# Nanobody mutations at the surface of RsfS

The starting design is a 126-residue nanobody modelled against the ribosomal silencing factor RsfS from Spirochaetota. All structures and binding effects described here come from computation, not experiment.

Target: MKKEQEIAKEFIKILDDKKVEDISCIMISEALPIADYFIIGTVQSSHQVSAIVKEAEDLARKFNFRIINRHATEQNGWFLLDFNIVIIHLFTPEMREYYQLENLWKKYAVNKESLEPLKH

Starting nanobody: QVQLVESGGGLVQAGGSLRLSCAVSGRTSSINAVGWFRQAPGKEREFVAGIDLPYNYTYVADSAKGRFTISRDNAKNSVYLQMDSLKPEDTALYYCAAGTKPVTLKEAREEDFDYWGQGTQVTVSS

In silico complex, binder last:
């Protein structure tokens, strides 16, 4: 298993453990040279986001990969967490429906457990 | 409400340079993409370059790749199009456009952008 896949799966596990809903994963590297994966999920509160940020930062340190010094950005219910290899997008339910971010990149979507491409 | 005001157009000789500016005002926090389009006489409006603001990712269309550069200044809420090595074929009315949603810049279309400026004329003489 590639290092990048292992890292993405660990971030997905954090989100799952923190009860993030409707987790989607996109292998964005084919579309944009800004990360390997987007991970997208639905959150209900800022407390949930804060807990996720704490564990995600601990994970980045554990893997000793270089962290781009970016903070979580709150913009109308959209929280963007940039960990270089993985960019996490957390939305409130209303803002997830508004932005529909994964539809923009759906041809690059992967199964969140295997990280294998989804059928079109 | 979002307003876009272009500036920096004009007349220039082939091989010359111009820098276009797009000042973005109003509810700027709702903007996630900014692009430049152009329309030459008798042609359809075409995408030139754009920037996805959440990722700070820029893309320039093939017709302008290597000659044009897009950048932004967050402090001034402005986006710039630096146009170098201008050709007569670059003569057009240039529009700034802004979208409230992220855009696939490689496949950007007019429909992806919600707000439009009035345009600034660029004329390149041979």
């Amino acid at each position: 298993m590639k290092k990048e896949q292992e890292i993405a799966k660990e971030f997905i596990k954090i989100l799952d453990d923190k009860k993030v809903e409707d987790i989607s994963c996109i292998m964005i590297s084919e579309a944009l040279p800004i990360a390997d994966y987007f991970i997208i999920g639905t959150v209900q509160s800022s407390h949930q986001v804060s807990a996720i940020v704490k564990e995600a930062e601990d994970l980045a340190r554990k893997f000793n990969f270089r962290i781009i010094n970016r903070h979580a950005t709150e913009q109308n219910g959209w929280f963007l967490l940039d960990f270089n290899i993985v960019i996490i997008h957390l939305f409130t339910p209303e803002m997830r429906e508004y932005y529909q971010l994964e539809n923009l990149w759906k041809k690059y979507a992967v199964n969140k457990e295997s990280l294998e491409p989804l059928k079109h | 409400q979002v307003q876009l005001v272009e500036s920096g157009g004009g007349l220039v000789q082939a091989g010359g340079s111009l820098r276009l500016s797009c000042a973005v005002s109003g509810r700027t926090s709702s903007i996630n993409a900014v692009g430049w389009f152009r329309q030459a006489p008798g042609k359809e409006r075409e995408f030139v370059a754009g920037i996805d603001l959440p990722y700070n990712y820029t893309y320039v269309a093939d017709s302008a790749k290597g000659r044009f550069t897009i950048s932004r200044d967050n402090a001034k809420n402005s986006v710039y199009l630096q146009m170098d090595s201008l050709k007569p074929e670059d003569t057009a009315l240039y529009y700034c456009a802004a979208g409230t949603k992220p855009v696939t810049l490689k496949e950007a279309r007019e429909e992806d952008f919600d707000y439009w400026g009035q345009g600034t004329q660029v004329t390149v003489s041979s």

Residues are numbered sequentially along each chain, not by an antibody scheme. In CDR1, Ser29 makes a backbone hydrogen bond to target Gln75. In CDR2, Pro54 rests on target Trp78, Tyr55 against target Ile34, Phe38, Leu80 and His89, and Tyr57 along the target's Leu32–Pro33–Ile34 loop. In CDR3, Thr100 and Lys101 hydrogen-bond to target Tyr98, while Pro102 meets target Trp78 and Leu101.

Each design is compared with the template, the best design so far.

## Serine 30 to histidine, proline 54 to isoleucine

With serine 30 changed to histidine and proline 54 to isoleucine, predicted binding is greatly reduced. In the template, Ser30 has no lasting target contact and Pro54 lies against target Trp78. The variant cannot be placed reliably, and the loss cannot be assigned to either mutation alone.

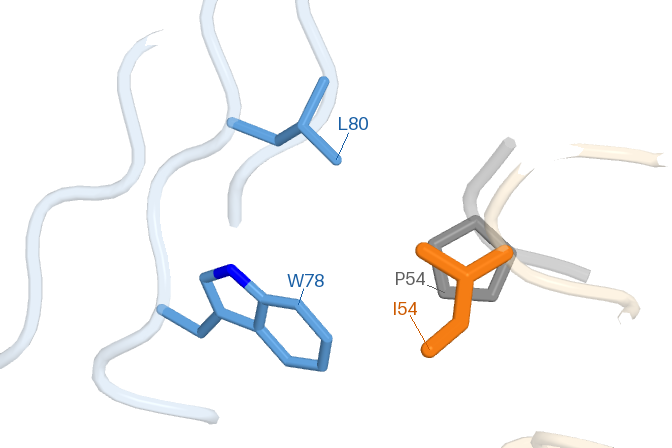
Proline 54 to isoleucine near target Trp78 and Leu80, with the old side chain gray, the new one orange and target residues blue. Dashes in these pictures mark polar contacts in a single prediction; the discussion ignores those that don't recur across predictions.

## Proline 102 to leucine

Changing proline 102 to leucine weakens the modelled interaction. The proline sits against target Trp78 and Leu101, whereas the leucine variant has no dependable pose. Both residues are nonpolar, so proline's compact shape or its restraint on the CDR3 backbone may be what matters.

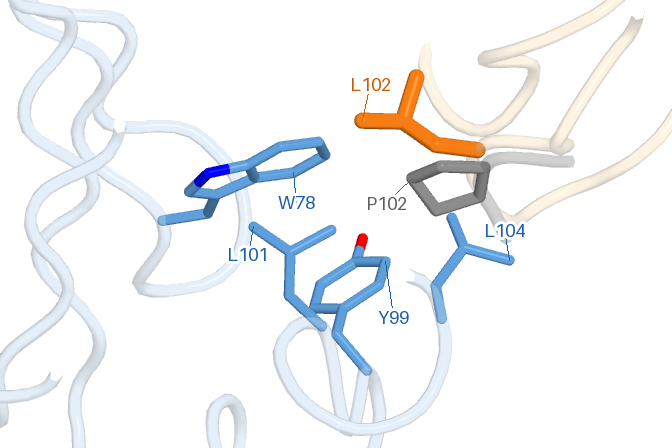
Proline 102 to leucine, with target Trp78, Tyr99, Leu101 and Leu104.

## Tyrosine 57 to phenylalanine

The tyrosine 57 to phenylalanine design comes out far behind in the prediction. Tyr57 covers target Leu32, Pro33 and Ile34, and removing just its hydroxyl leaves the binding mode uncertain. No hydrogen bond from that hydroxyl to the target is seen, so the contacts do not explain the loss.

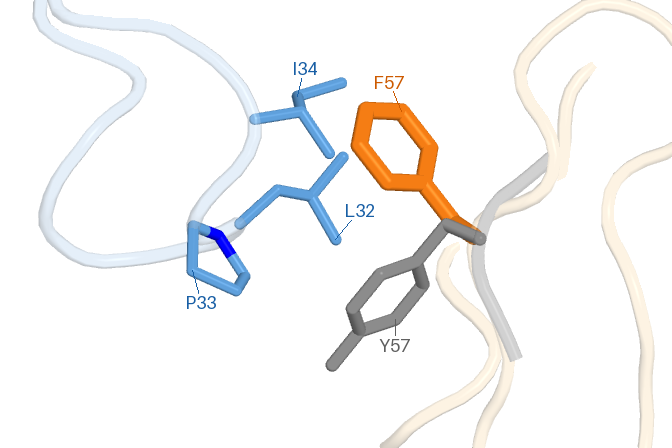
Tyrosine 57 to phenylalanine, overlaid on the template's pose, by target Leu32, Pro33 and Ile34.

## Asparagine 32 to tyrosine

When asparagine 32 becomes tyrosine, computed binding goes down sharply. This CDR1 asparagine only grazes target Gln75, Trp78 and Tyr99, and the variant finds no convincing placement. The apparent gap may be too small for an aromatic ring.

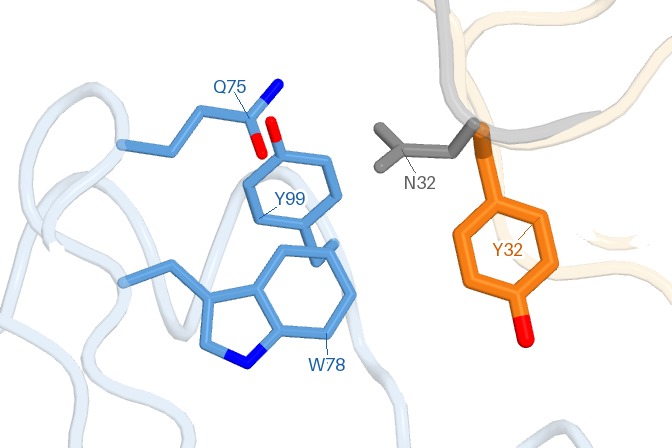
Asparagine 32 to tyrosine, overlaid on the template's pose, among target Gln75, Trp78 and Tyr99.

## Proline 54 to isoleucine, lysine 101 to arginine

Combining proline 54 to isoleucine with lysine 101 to arginine reduces predicted binding. In the template, Pro54 contacts target Trp78, while Lys101 leans on target Tyr98 and Tyr99 and hydrogen-bonds to the backbone of the former. Arginine keeps the positive charge, but the pose is now unreliable and the two effects cannot be separated.

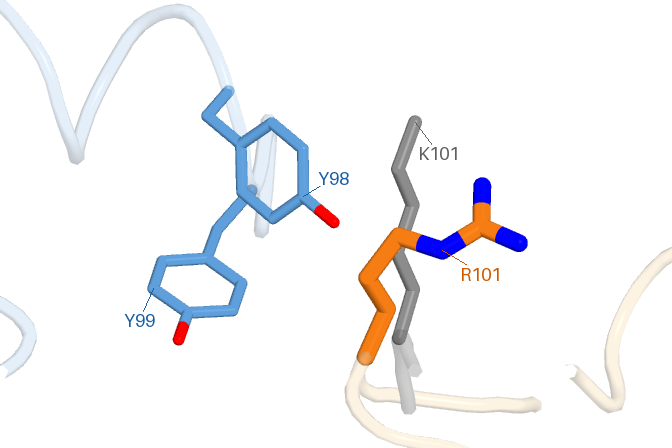
Lysine 101 to arginine beside target Tyr98 and Tyr99.

## Proline 102 to aspartate

With proline 102 mutated to aspartate, the nanobody is predicted to bind much more weakly. No trustworthy pose emerges. Beyond losing the proline ring, this mutation would put a charge against target Trp78 and Leu101, which may explain why it costs more than leucine.

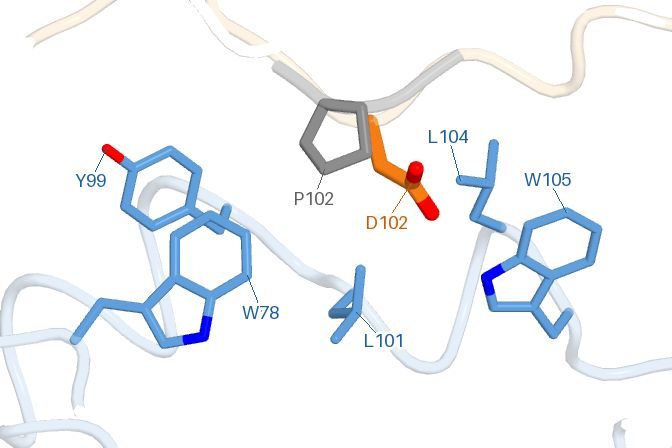
Proline 102 to aspartate, overlaid on the template's pose, with target Trp78, Tyr99, Leu101, Leu104 and Trp105.

## Serine 29 to glycine

Serine 29 to glycine lowers computed binding. Ser29 bonds to target Gln75 through its backbone, which glycine could also do, yet the variant's position is uncertain. Glycine's extra flexibility may loosen CDR1.

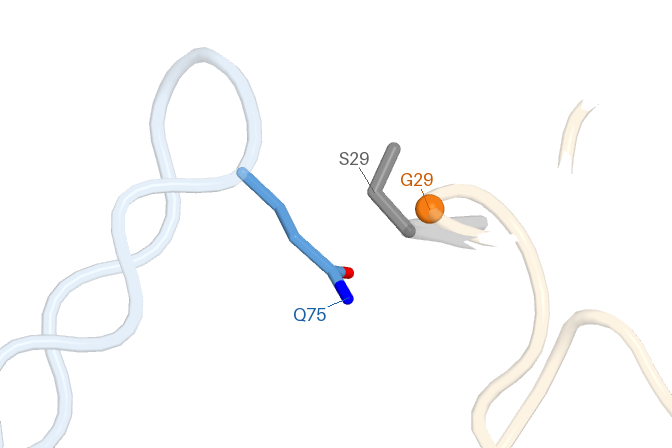
Serine 29 to glycine next to target Gln75.

## Tyrosine 55 to leucine

On changing tyrosine 55 to leucine, the modelled interaction gets much weaker. The tyrosine spans target Ile34 and the strand residues Phe38, Leu80 and His89. The variant does not dock convincingly, perhaps because leucine lacks the reach and flat face to cover this largely nonpolar patch.

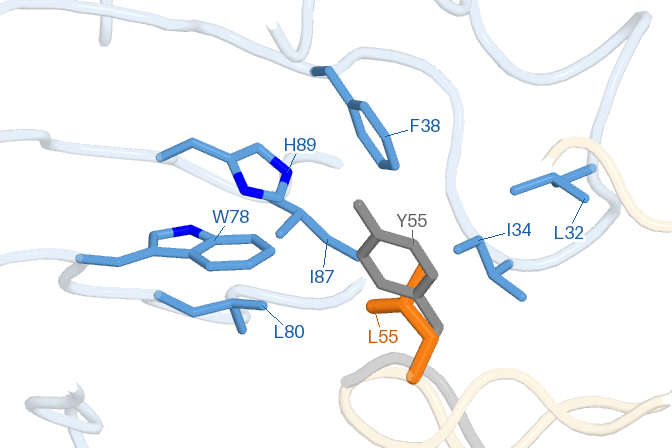
Tyrosine 55 to leucine, overlaid on the template's pose, with target Leu32, Ile34, Phe38, Trp78, Leu80, Ile87 and His89.

## Tyrosine 57 to proline, threonine 104 to serine

Tyrosine 57 to proline with threonine 104 to serine falls far behind in the prediction. The template's Tyr57 lines the target's Leu32–Ile34 loop, while its Thr104 only brushes target Leu104 and Trp105. The variant has no reliable pose. Proline, which removes the aromatic ring and constrains the backbone, is the likelier cause, though it is not tested alone.

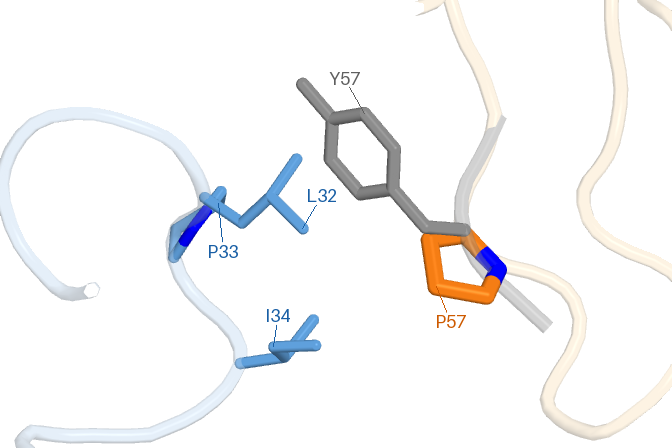
Tyrosine 57 to proline, overlaid on the template's pose, by target Leu32, Pro33 and Ile34.

## Aspartate 52 to leucine

Mutating aspartate 52 to leucine improves predicted binding. The CDR2 aspartate has no consistent target contact, and the leucine lightly touches target Leu32. Meanwhile, Pro54 loses its packing against target Trp78. With so little new contact, the benefit may come from removing a charge beside a nonpolar surface. This design becomes the template.

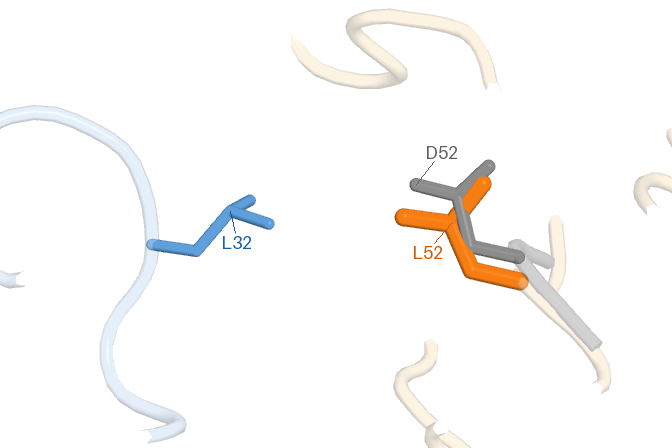
Aspartate 52 to leucine near target Leu32.

## Proline 54 to isoleucine, glycine 99 to alanine

With proline 54 to isoleucine and glycine 99 to alanine, the modelled interaction gets stronger. Pro54 now only skims target Leu80, whereas Ile54 settles against both Trp78 and Leu80 on the target's strands. Binder position 99 makes no regular contact either way, but binder Thr104 gains packing against target Leu104 and Trp105.

Isoleucine may fill a nonpolar gap and alanine may steady CDR3, though neither is isolated. Ile54 also appears in two weaker designs, so its value may depend on Leu52 or on the accompanying mutation. Both mutations join the template.

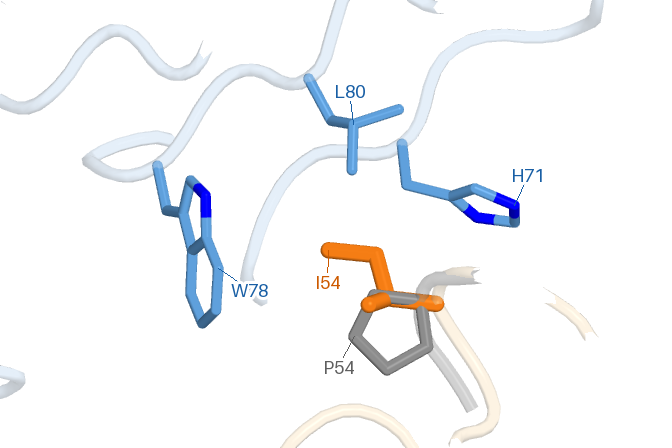
Proline 54 to isoleucine, with target His71, Trp78 and Leu80.

## Lysine 101 to arginine

Lysine 101 to arginine leaves predicted binding essentially unchanged. Either side chain lies against target Tyr98, suggesting that both long, positively charged residues suit this aromatic neighbour. The template keeps lysine.

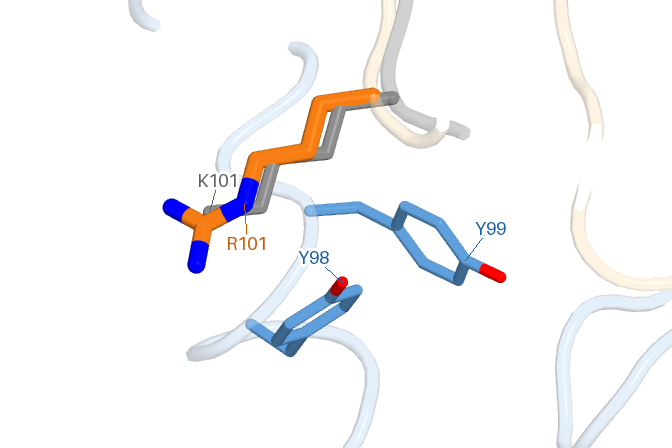
Lysine 101 to arginine, with target Tyr98 and Tyr99.

## Threonine 104 to asparagine

The threonine 104 to asparagine design comes out ahead in the prediction. Threonine contacts target Leu104 and Trp105, and asparagine keeps only Trp105. However, binder Lys106 gains a hydrogen bond to the backbone of target Ala31, so the advantage may come from a small adjustment of CDR3. Asn104 is carried forward.

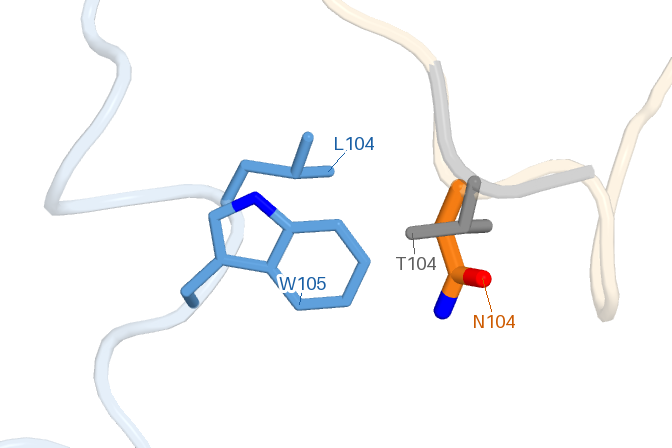
Threonine 104 to asparagine beside target Leu104 and Trp105.

## Threonine 100 to methionine, proline 102 to isoleucine

Computed binding goes down when threonine 100 becomes methionine and proline 102 becomes isoleucine. Thr100 hydrogen-bonds to target Tyr98, while methionine only grazes target Tyr98 and Tyr99. Ile102 retains proline's contacts with target Trp78 and Leu101 but exchanges Tyr99 for Leu104. The lost hydrogen bond, the lost proline ring or both could be responsible.

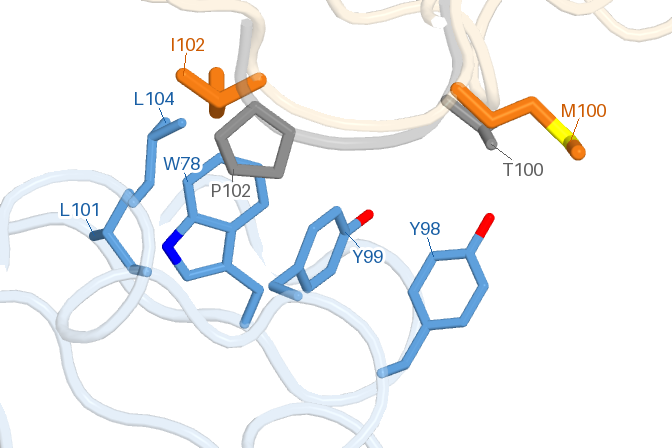
Threonine 100 to methionine and proline 102 to isoleucine, with target Trp78, Tyr98, Tyr99, Leu101 and Leu104.

## Tyrosine 57 to glutamine

With tyrosine 57 changed to glutamine, the nanobody is predicted to bind more weakly. Glutamine keeps target Pro33 and Ile34 but loses Leu32, which binder Leu52 now packs against. Since phenylalanine also fares poorly, this site may favor tyrosine's combination of ring and polar tip.

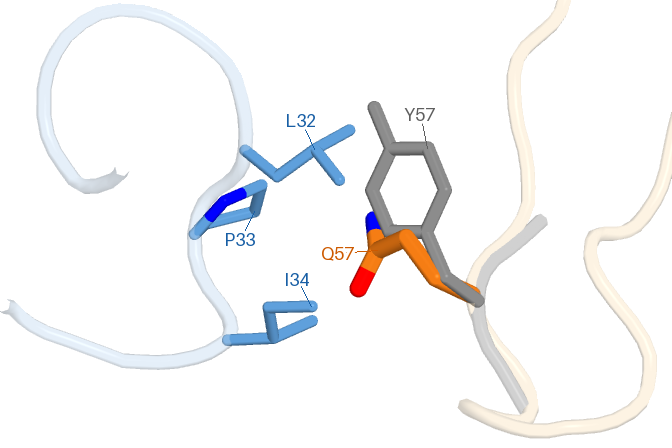
Tyrosine 57 to glutamine along target Leu32, Pro33 and Ile34.

## The final design and what RsfS favors

The best design carries aspartate 52 to leucine, proline 54 to isoleucine, glycine 99 to alanine and threonine 104 to asparagine. It is predicted to bind much more tightly than the starting nanobody, with a confidently modelled interface.

Final nanobody: QVQLVESGGGLVQAGGSLRLSCAVSGRTSSINAVGWFRQAPGKEREFVAGILLIYNYTYVADSAKGRFTISRDNAKNSVYLQMDSLKPEDTALYYCAAATKPVNLKEAREEDFDYWGQGTQVTVSS

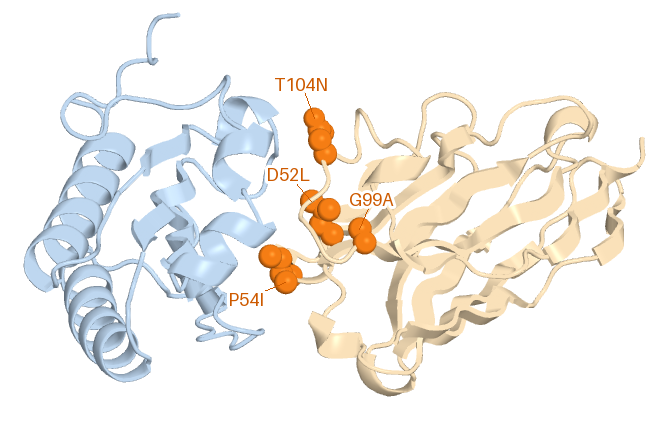
The final complex, with the target pale blue, the binder pale orange and side chains that differ from the start as orange spheres.

The predictions favor nonpolar and aromatic coverage from CDR2. Tyr55 covers target Ile34, Phe38, Leu80 and Ile87 and hydrogen-bonds to target His89, while Tyr57 lines the target's Leu32–Ile34 loop. Leucine is preferred to aspartate at binder position 52. Alongside it and Ala99, Ile54 fits against target Trp78 and Leu80.

In CDR3, they favor compact Pro102 against target Trp78, Tyr99 and Leu101, with hydrogen-bonding Thr100 and either lysine or arginine at 101 facing target Tyr98. Asn104 suits target Trp105 and accompanies the bond from Lys106 to target Ala31. In CDR1, Ser29 holds target Gln75 and Asn32 rests on target Trp78.

In the binder, the predictions argue against replacing Tyr55 or Tyr57, placing a bulky ring at 32 or glycine at 29, and giving up Pro102, above all for a negative charge.